# Matching a nanobody to a mixed, charged surface on arsenate reductase

A protein surface that mixes charges with greasy side chains poses a double problem. A binder must cover the greasy parts with side chains of suitable shape, and it must also offer partners to the charges, because a charge left without a partner or set beside its own kind costs binding. The target here is a bacterial arsenate reductase, from a family of enzymes that convert arsenate to arsenite. The binder is a nanobody, a single antibody domain that makes contact mainly through three loops: CDR1, CDR2 and CDR3.

Target, arsenate reductase: MSQAKIYYNPRCSKSRATLKLLQEQGVEVETINYLENPPTSEELDNICQGLGIEPIALIRTKEKRFSELGLSISQPLSREKWFEIMIQNPILIERPIVVYQNKVVLGRPPENVLDILK

Starting nanobody: QVQLVESGGALVQPGGSLRLSCAASGFTSRPNLMRWYRQAPGKEREWVAGMMVSLDIISYEDSVKGRFTISRDDARNTVYLQMNSLKPEDTAVYYCNVEARRNYWGQGTQVTVSS

A model of the two together, with the target as the first chain:
């Protein structure tokens, strides 16, 4: 049995739409409110690898919190430090993130989730 | 009671140095961030330097990089701002800011860079 995992914010419309699409496809879904239960460093690393991106690309750099921390996109931090920043400041994590089998997608737009169900 | 007390502000010549201190007390939760801000007359308060405490990540506003150094003395619960090669445009009231569960601010200390 394959279960999808969605890291989502229930107050984010794209998060809600992505979850709805998964449910309409009959997929069993584990929901994770990443604001309350942030991913671990290992989970974030797996997510970034699955998306084919560097950690900075998973960060919402236009979020006020990013500038409040004094961060810049060019700052020479290790992968692990970027993950720890996201864990300590989960509002920074781009969402929704869907993990299904060995694939990862961002539900932006929500319809992207249909590609990983194929 | 949470209390932040800045000190070290002074009148100094261009090219001079100052060390600002921010003594922190009364915190019941671990600080996340320790930061310095400044505000020149008629301008908005601007971020200068910051430290993410648990990760020891330090960041600086571009105009102060290489001239200012933020540091911490855990034993004294004090954060510092070493300011070198001071310029007239560094003239401002400097404020300590500590984030824990809430943001806390000190009263400010005046730095004036003038001939």
């Amino acid at each position: 049995m394959s279960q999808a995992k969605i890291y989502y914010n229930p107050r984010c419309s794209k998060s809600r739409a992505t979850l709805k699409l998964l449910q309409e496809q009959g997929v069993e879904v584990e929901t994770i409110n990443y604001l309350e239960n942030p991913p671990t460093s290992e989970e974030l690393d797996n997510i970034c690898q699955g998306l084919g991106i560097e950690p900075i690309a998973l960060i919402r750099t236009k979020e006020k919190r990013f500038s409040e921390l004094g961060l810049s996109i060019s700052q020479p931090l290790s992968r692990e430090k970027w993950f720890e920043i996201m864990i300590q400041n989960p509002i920074l994590i781009e969402r929704p993130i869907v993990v299904y089998q060995n694939k990862v997608v961002l539900g932006r737009p929500p319809e992207n989730v249909l590609d990983i169900l194929k | 009671q949470v209390q932040l007390v800045e000190s070290g502000g002074a009148l100094v010549q261009p090219g001079g140095s100052l060390r600002l201190s921010c003594a922190a007390s009364g915190f019941t939760s671990r600080p996340n961030l320790m930061r310095w801000y400044r505000q020149a007359p008629g301008k908005e308060r601007e971020w200068v330097a910051g430290m993410m405490v648990s990760l020891d990540i330090i960041s600086y506003e571009d105009s102060v990089k290489g001239r200012f150094t933020i540091s911490r003395d855990d034993a004294r619960n004090t954060v510092y701002l070493q300011m070198n090669s001071l310029k007239p445009e560094d003239t401002a009231v400097y404020y300590c800011n500590v984030e824990a569960r809430r943001n806390y601010w000190g009263q400010g200390t005046q730095v004036t860079v003038s001939s």

Residues are numbered sequentially along each chain, not by an antibody scheme. The site on the target combines helical residues (R65, E68, L69, K81, E84, I85 and Q88) with loop residues (G70, L71, Q75 and L77). Positive and negative charges therefore sit close to leucines, an isoleucine and a bare glycine.

All structures and outcomes below were computed, not measured: each effect is a model's judgment of the interface, with no experiment behind it. Each candidate was compared with the reference, meaning the best design up to that point. The starting nanobody, the first reference, had no confidently predicted placement on the target.

## CDR1 and the tip of CDR2

Candidate 1 carried L33I + S54T, one substitution in CDR1 and one in CDR2. The pair was predicted to bind worse than the starting design. L33I exchanges one greasy side chain for another with a different branching pattern, while S54T keeps a hydroxyl and adds a methyl group. Neither design was placed reliably, so no contact can be assigned to either position, before or after. The result stays unexplained, and the two substitutions cannot be separated. The starting design remained the reference.

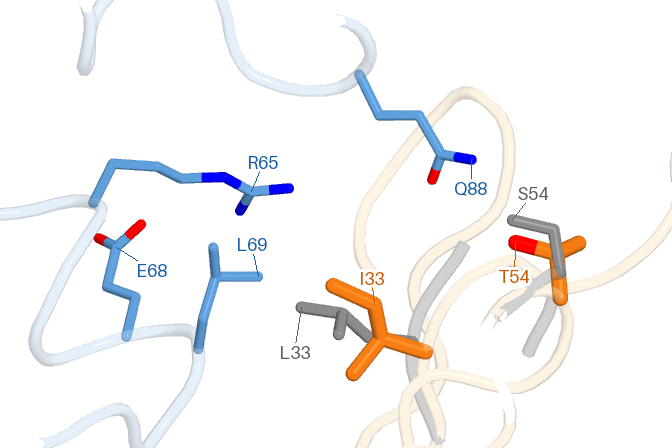
Close-up of L33I and S54T in the binder, with the old side chains in gray, the new ones in orange and target residues R65, E68, L69 and Q88 in blue. These views use one predicted model apiece and draw its polar contacts as dashes; the text goes by what most predictions agree on, which may be fewer bonds.

Candidate 2 carried R35Y, at the end of CDR1. The predicted effect was negative. Arginine is long and positively charged; tyrosine is aromatic and neutral, with a single hydroxyl. Here too, neither version had a dependable placement, so the loss cannot be traced to any particular contact. The starting design stayed the reference.

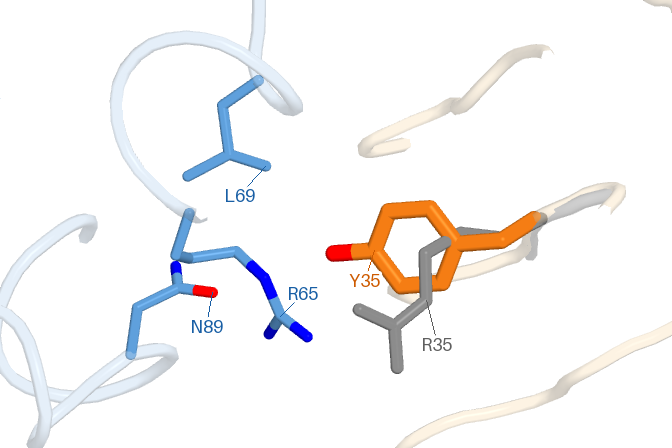
Close-up of R35Y, with the old binder laid onto the new pose and target residues R65, L69 and N89 drawn.

## The second half of CDR2

Candidate 3 carried S59T, near the end of CDR2. This substitution was predicted to bind better. S59 had no contact that could be assigned, whereas the side chain of T59 formed a hydrogen bond to the backbone of the target's L69 and lay against G70. Threonine keeps serine's hydroxyl and adds a methyl group, so it can probably do both jobs at once: hydrogen bond and cover a small greasy surface. S59T was carried forward in the new reference.

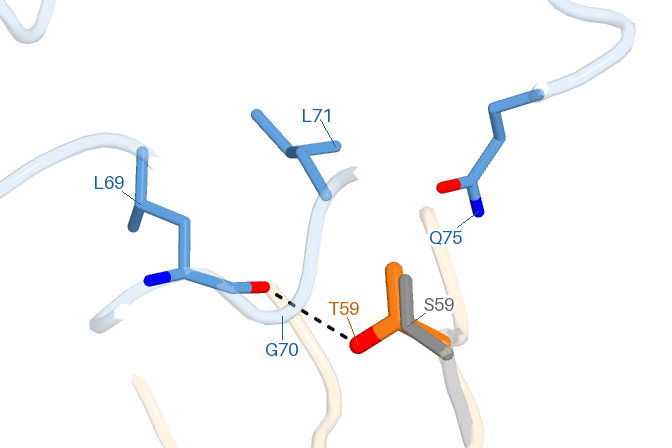
Close-up of S59T, with target residues L69, G70, L71 and Q75 drawn.

Candidate 4 carried I57V, two positions earlier in the same loop. It was predicted to stabilize the complex relative to the reference. I57 had rested against L77, K81 and I85 of the target; V57 kept L77 and K81 but gave up I85. Valine is greasy like isoleucine, only one carbon smaller. Losing a contact would not by itself suggest a gain, so the contacts do not account for this result. I57V joined S59T in the reference.

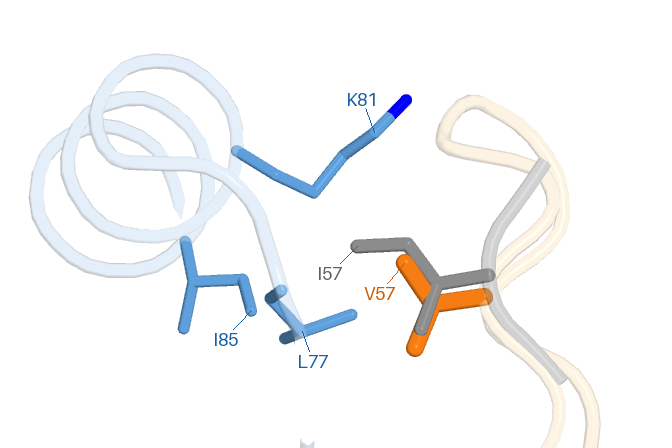
Close-up of I57V, with target residues L77, K81 and I85 drawn.

Candidate 5 carried L55P, in the middle of CDR2. The predicted effect was positive. L55 had made a backbone hydrogen bond to the target's K81 and packed against E84, I85 and Q88. P55 gave up that hydrogen bond and the contact with Q88, but nestled against K81, E84 and I85. Next to it, the binder's S54 switched its hydrogen bond from Q88 to E84. Proline's ring restricts the backbone, which may have helped hold the loop in a suitable shape. The reference now held S59T, I57V and L55P.

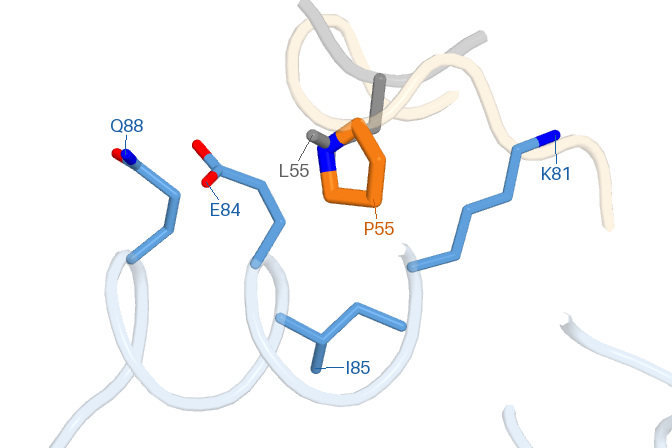
Close-up of L55P, with target residues K81, E84, I85 and Q88 drawn.

Candidate 6 carried D56E + T59I. The pair was predicted to be severely damaging. In the reference, D56 made a backbone hydrogen bond to K81, and T59 supplied the side-chain hydrogen bond to the backbone of L69 while covering G70. With both positions changed, the confident placement was lost, so no new contacts can be read. D56E keeps the negative charge but lengthens the side chain; T59I removes a hydroxyl. That missing hydroxyl may have contributed, though the pair does not show which substitution did the harm. The reference was unchanged.

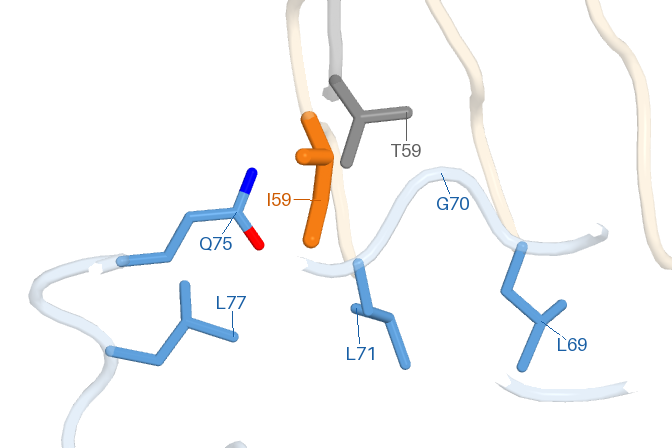
Close-up of T59I, with target residues L69, G70, L71, Q75 and L77 drawn.

## CDR1 alongside CDR2

Candidate 7 carried R35Y again, this time on a reference with a defined interface. It was predicted to bind far worse. The side chain of R35 had been making a hydrogen bond to the backbone of the target's E68, and with Y35 no reliable placement remained. Arginine has several hydrogen-bonding groups and tyrosine has one, so loss of this anchor is a plausible cause. R35 stayed in the reference.

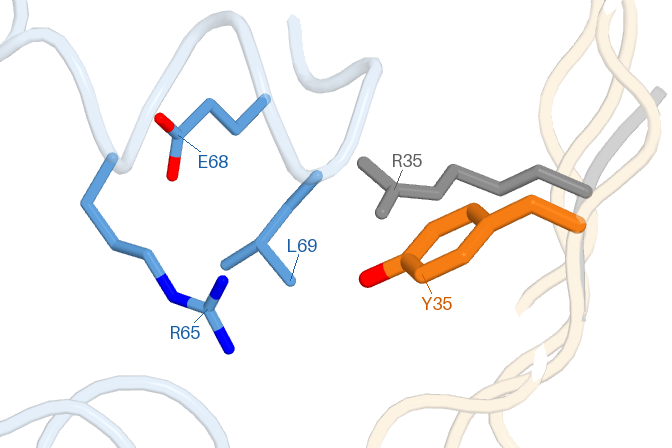
Close-up of R35Y, with target residues R65, E68 and L69 drawn.

Candidate 8 carried P55H + T59N, and the predicted effect was strongly negative. Before the change, P55 lay against K81, E84 and I85, while T59 bonded to the backbone of L69 and covered G70. Afterwards neither position had a trustworthy contact. Both new side chains are more polar than the ones they replaced, which may suit these partly greasy contacts poorly. The two effects cannot be told apart, and the reference kept P55 and T59.

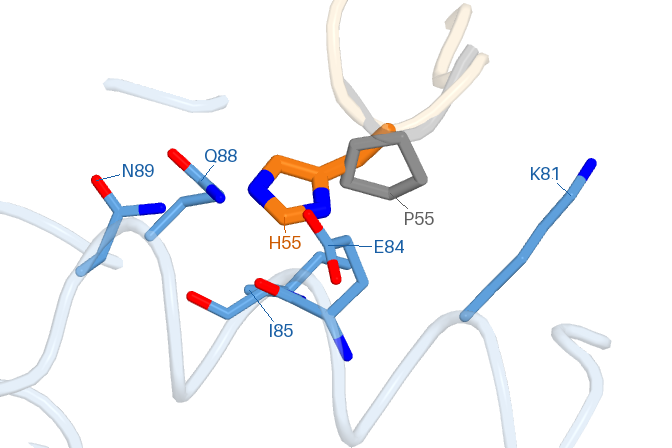
Close-up of P55H, with the variant laid onto the earlier design's pose and target residues K81, E84, I85, Q88 and N89 drawn.

Candidate 9 carried L33S, in CDR1. It was predicted to destabilize the complex. L33 had packed against the target's L69, a simple greasy pairing, and S33 made no lasting contact. The binder's R35 also came near R65, placing two positive charges close together. The likeliest cause is that small, polar serine cannot replace the greasy surface of leucine. L33 was retained in the reference.

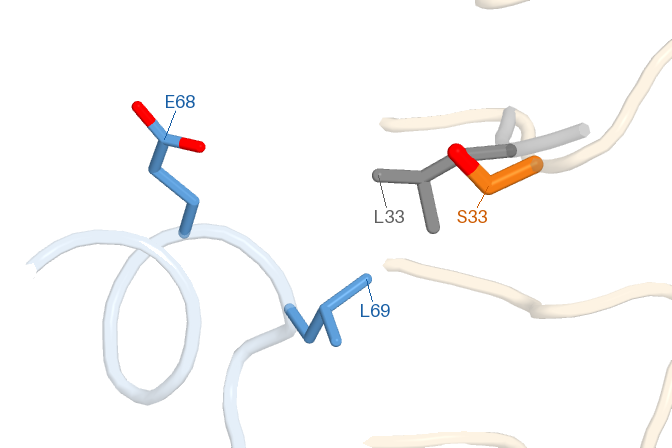
Close-up of L33S, with target residues E68 and L69 drawn.

Candidate 10 carried L33Q at the same position and was predicted to bind far worse. Unlike serine, glutamine is long enough to keep touching L69, and it did so, but the nanobody shifted on the target. Pressing a polar amide against a leucine is probably a poor exchange for a greasy pairing. A contact that survives on paper can still be a worse contact. The reference did not change.

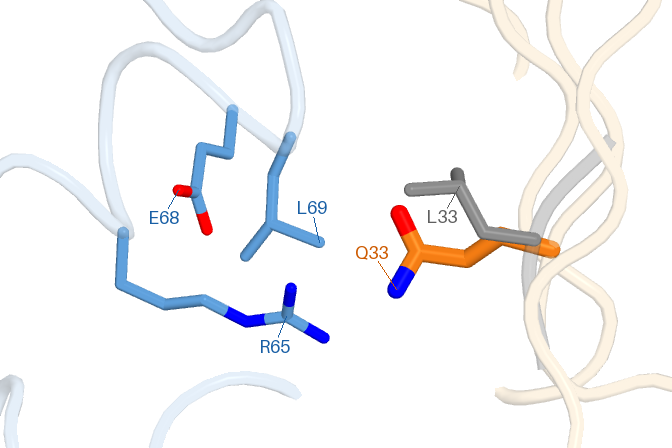
Close-up of L33Q, with target residues R65, E68 and L69 drawn.

Candidate 11 carried P55T, a single substitution in CDR2. It was predicted to be highly damaging. P55 had been in contact with K81, E84 and I85; with T55 the model no longer settled on a confident placement. Threonine brings a hydroxyl and lacks proline's ring, so a freer loop backbone may be part of the reason. P55 remained in the reference.

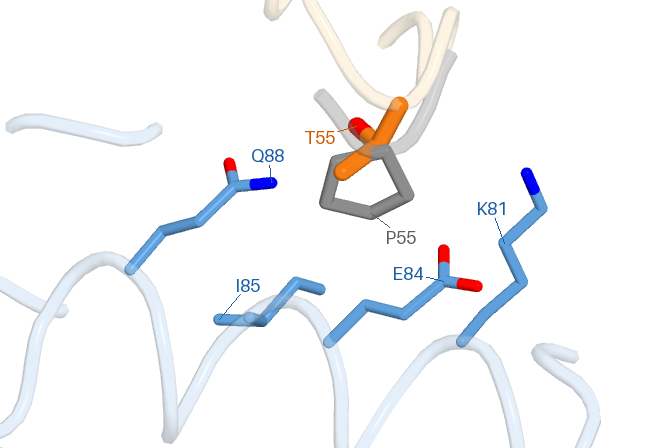
Close-up of P55T, with target residues K81, E84, I85 and Q88 drawn.

## The CDR2 tip beside E84

Candidate 12 carried S54N. It was predicted to be tolerated, with essentially no change. S54 had a hydrogen bond to the target's E84; N54 kept it and added packing against E84 and Q88. The binder's M52 also gained contact with I85. These extra contacts brought no predicted benefit, perhaps because asparagine, like serine, is neutral and leaves the charge of E84 unanswered. The reference kept S54.

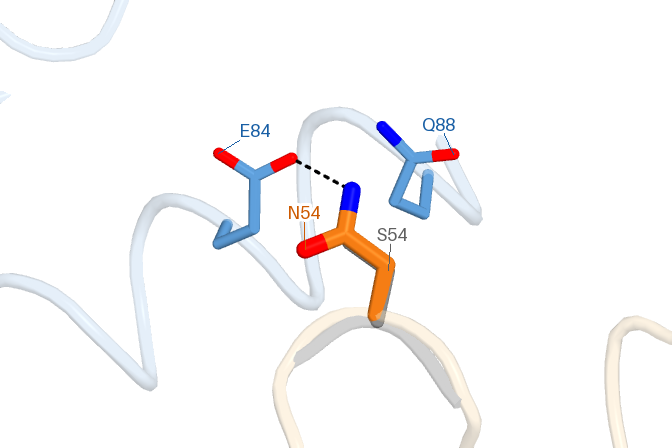
Close-up of S54N, with target residues E84 and Q88 drawn.

Candidate 13 carried M52I + S54K. Together the substitutions were predicted to be advantageous. I52 held the same contacts with L69 and L71 that M52 had made. At position 54, the hydrogen bond to E84 gave way to a salt bridge with that residue, along with packing against E84 and Q88. One drawback appeared: the binder's E99, in CDR3, now lay near the target's E68, another negative charge. The new pairing of opposite charges is a likely source of the gain, but the pair was not tested apart. Both substitutions entered the reference.

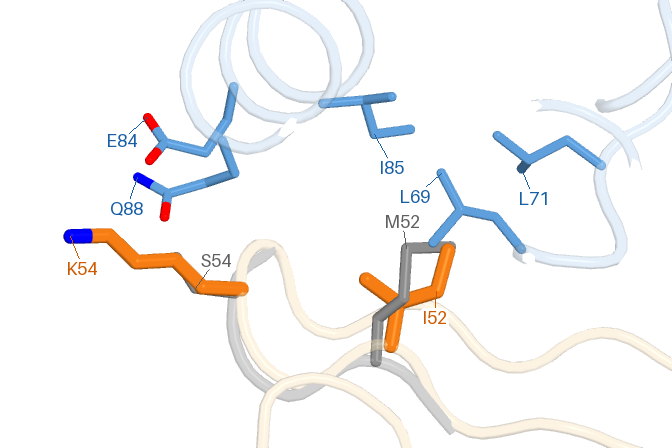
Close-up of M52I and S54K, with target residues L69, L71, E84, I85 and Q88 drawn.

Candidate 14 carried P55A, and was predicted to bind far worse. A55 recovered a backbone hydrogen bond to K81 but touched only E84 among P55's former neighbors K81, E84 and I85. V57 gained contact with K81. The heavier change was next door, where K54 lost both its salt bridge and its packing with E84, although E99 also moved away from E68. Without proline's ring the loop is probably freer, which could have disturbed K54. P55 stayed in the reference.

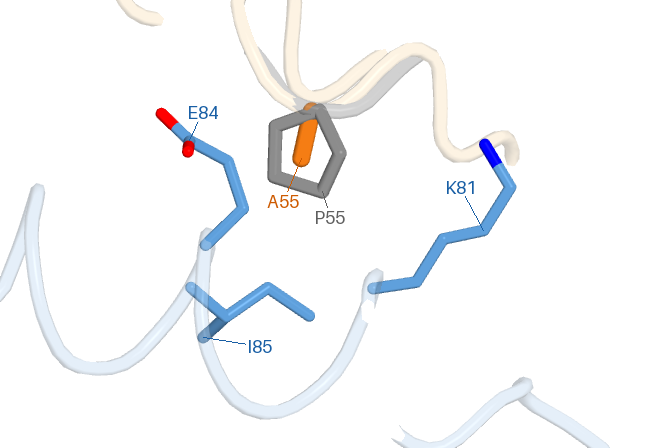
Close-up of P55A, with target residues K81, E84 and I85 drawn.

## The edges of CDR1 and CDR2

Candidate 15 carried M34V + I58F. The predicted effect was positive. Position 34 had no lasting contact with the target either before or after. I58 had only grazed Q75, while F58 made a hydrogen bond to Q75 through its backbone. That bond does not involve the aromatic ring, so the ring's own contribution is unclear. The new bond may explain the gain, although a share from M34V cannot be excluded. Both substitutions became part of the reference.

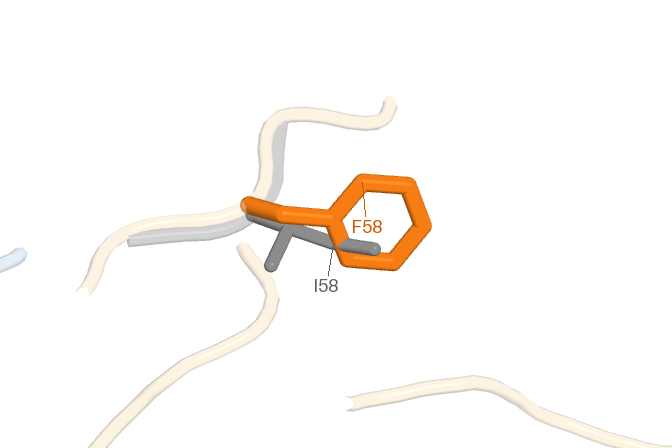
Close-up of I58F, where no target residue lies close enough to be drawn.

Candidate 16 carried R30S + P55E, and was predicted to be severely damaging. R30 had made only slight contact with Q88, and S30 made none that lasted. E55 formed a backbone hydrogen bond to K81 and packed against E84 and I85, but K54 lost its packing and salt bridge with E84. A second negative charge beside E84 is a plausible cause, though R30S may also have contributed. The reference was unchanged.

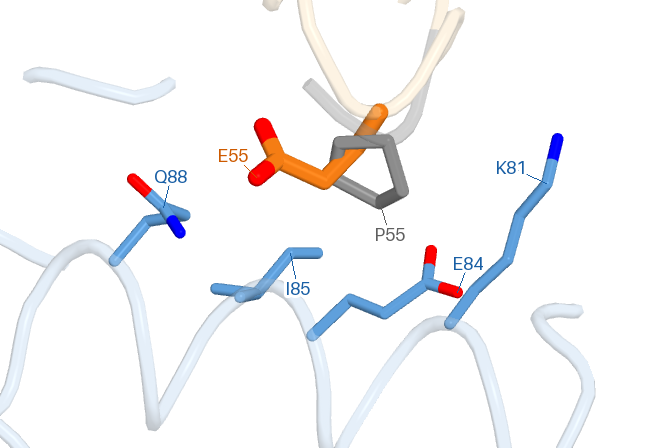
Close-up of P55E, with target residues K81, E84, I85 and Q88 drawn.

Candidate 17 carried N32W + F58N, and was predicted to bind worse. N32 had brushed against R65, and the bulky, aromatic W32 found no stable contact. At position 58, the backbone hydrogen bond to Q75 disappeared, leaving N58 with a marginal touch. Loss of that bond probably mattered, but the two substitutions cannot be separated. The reference kept N32 and F58.

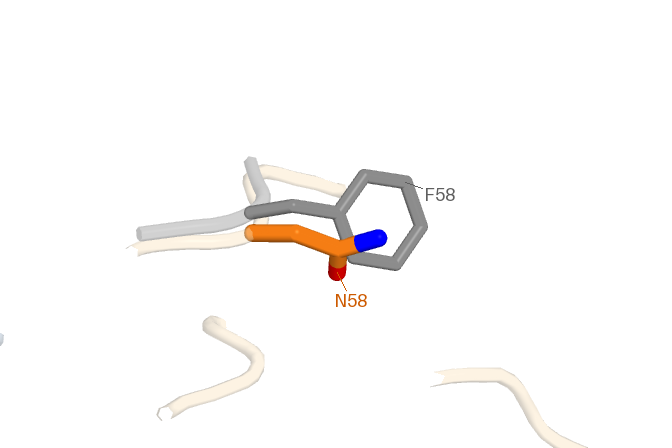
Close-up of F58N, where no target residue lies close enough to be drawn.

## The assembled interface

The best design overall was candidate 15, which combined S59T, I57V, L55P, M52I, S54K, M34V and I58F. It was predicted to bind far better than the starting nanobody, and its placement on the target was confident.

Best design: QVQLVESGGALVQPGGSLRLSCAASGFTSRPNLVRWYRQAPGKEREWVAGMIVKPDVFTYEDSVKGRFTISRDDARNTVYLQMNSLKPEDTAVYYCNVEARRNYWGQGTQVTVSS

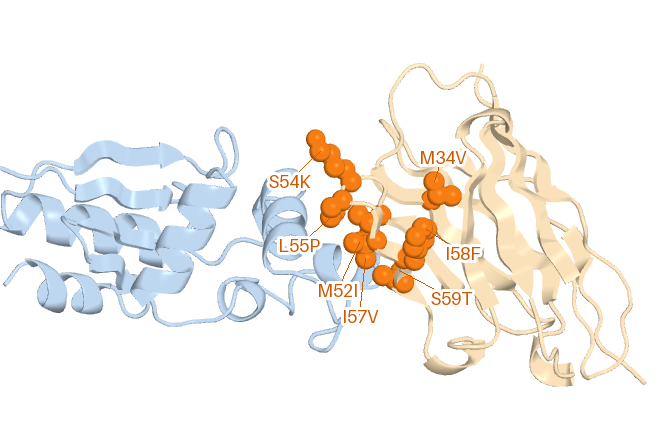
The whole final complex, with the target in pale blue, the binder in pale orange and the side chains that differ from the start shown as orange spheres.

## What this target wants from a binder

The predictions favor a CDR2 that carries most of the interface, supported by CDR1. At position 55 they favor proline, against K81, E84 and I85. Leucine was workable but weaker, and threonine and alanine were each strongly unfavorable on their own. Histidine and glutamate also fared badly, though each came with a second substitution. Leucine, alanine and glutamate all made a backbone hydrogen bond to K81 that proline lacks, so that bond alone is no sign of a better design.

Beside it, position 54 faces E84. A positive side chain is favored here, with lysine forming a salt bridge, although its benefit was seen only together with M52I. Neutral asparagine performed like serine. Position 52 should be greasy, to cover L69 and L71; isoleucine and methionine made the same contacts.

At position 33, a greasy leucine suits L69, and polar serine and glutamine are best avoided. At position 35, arginine is favored for its hydrogen bond to the backbone of E68, and tyrosine is a poor substitute.

Further along CDR2, valine at 57 was preferred to isoleucine, and it rests against L77 in the best design. Threonine at 59 was preferred to serine and covers G70; the failures of isoleucine and asparagine there came in pairs, so they are weaker evidence. D56 and F58 contribute backbone hydrogen bonds, to K81 and Q75, and their preferred side chains remain less certain.

Charge needs care throughout. E99 forms a salt bridge with R65 but also sits near E68, so it both helps and strains the interface. The predictions favor placing positive groups by E84, keeping additional negative ones away from it, and leaving the greasy contacts greasy.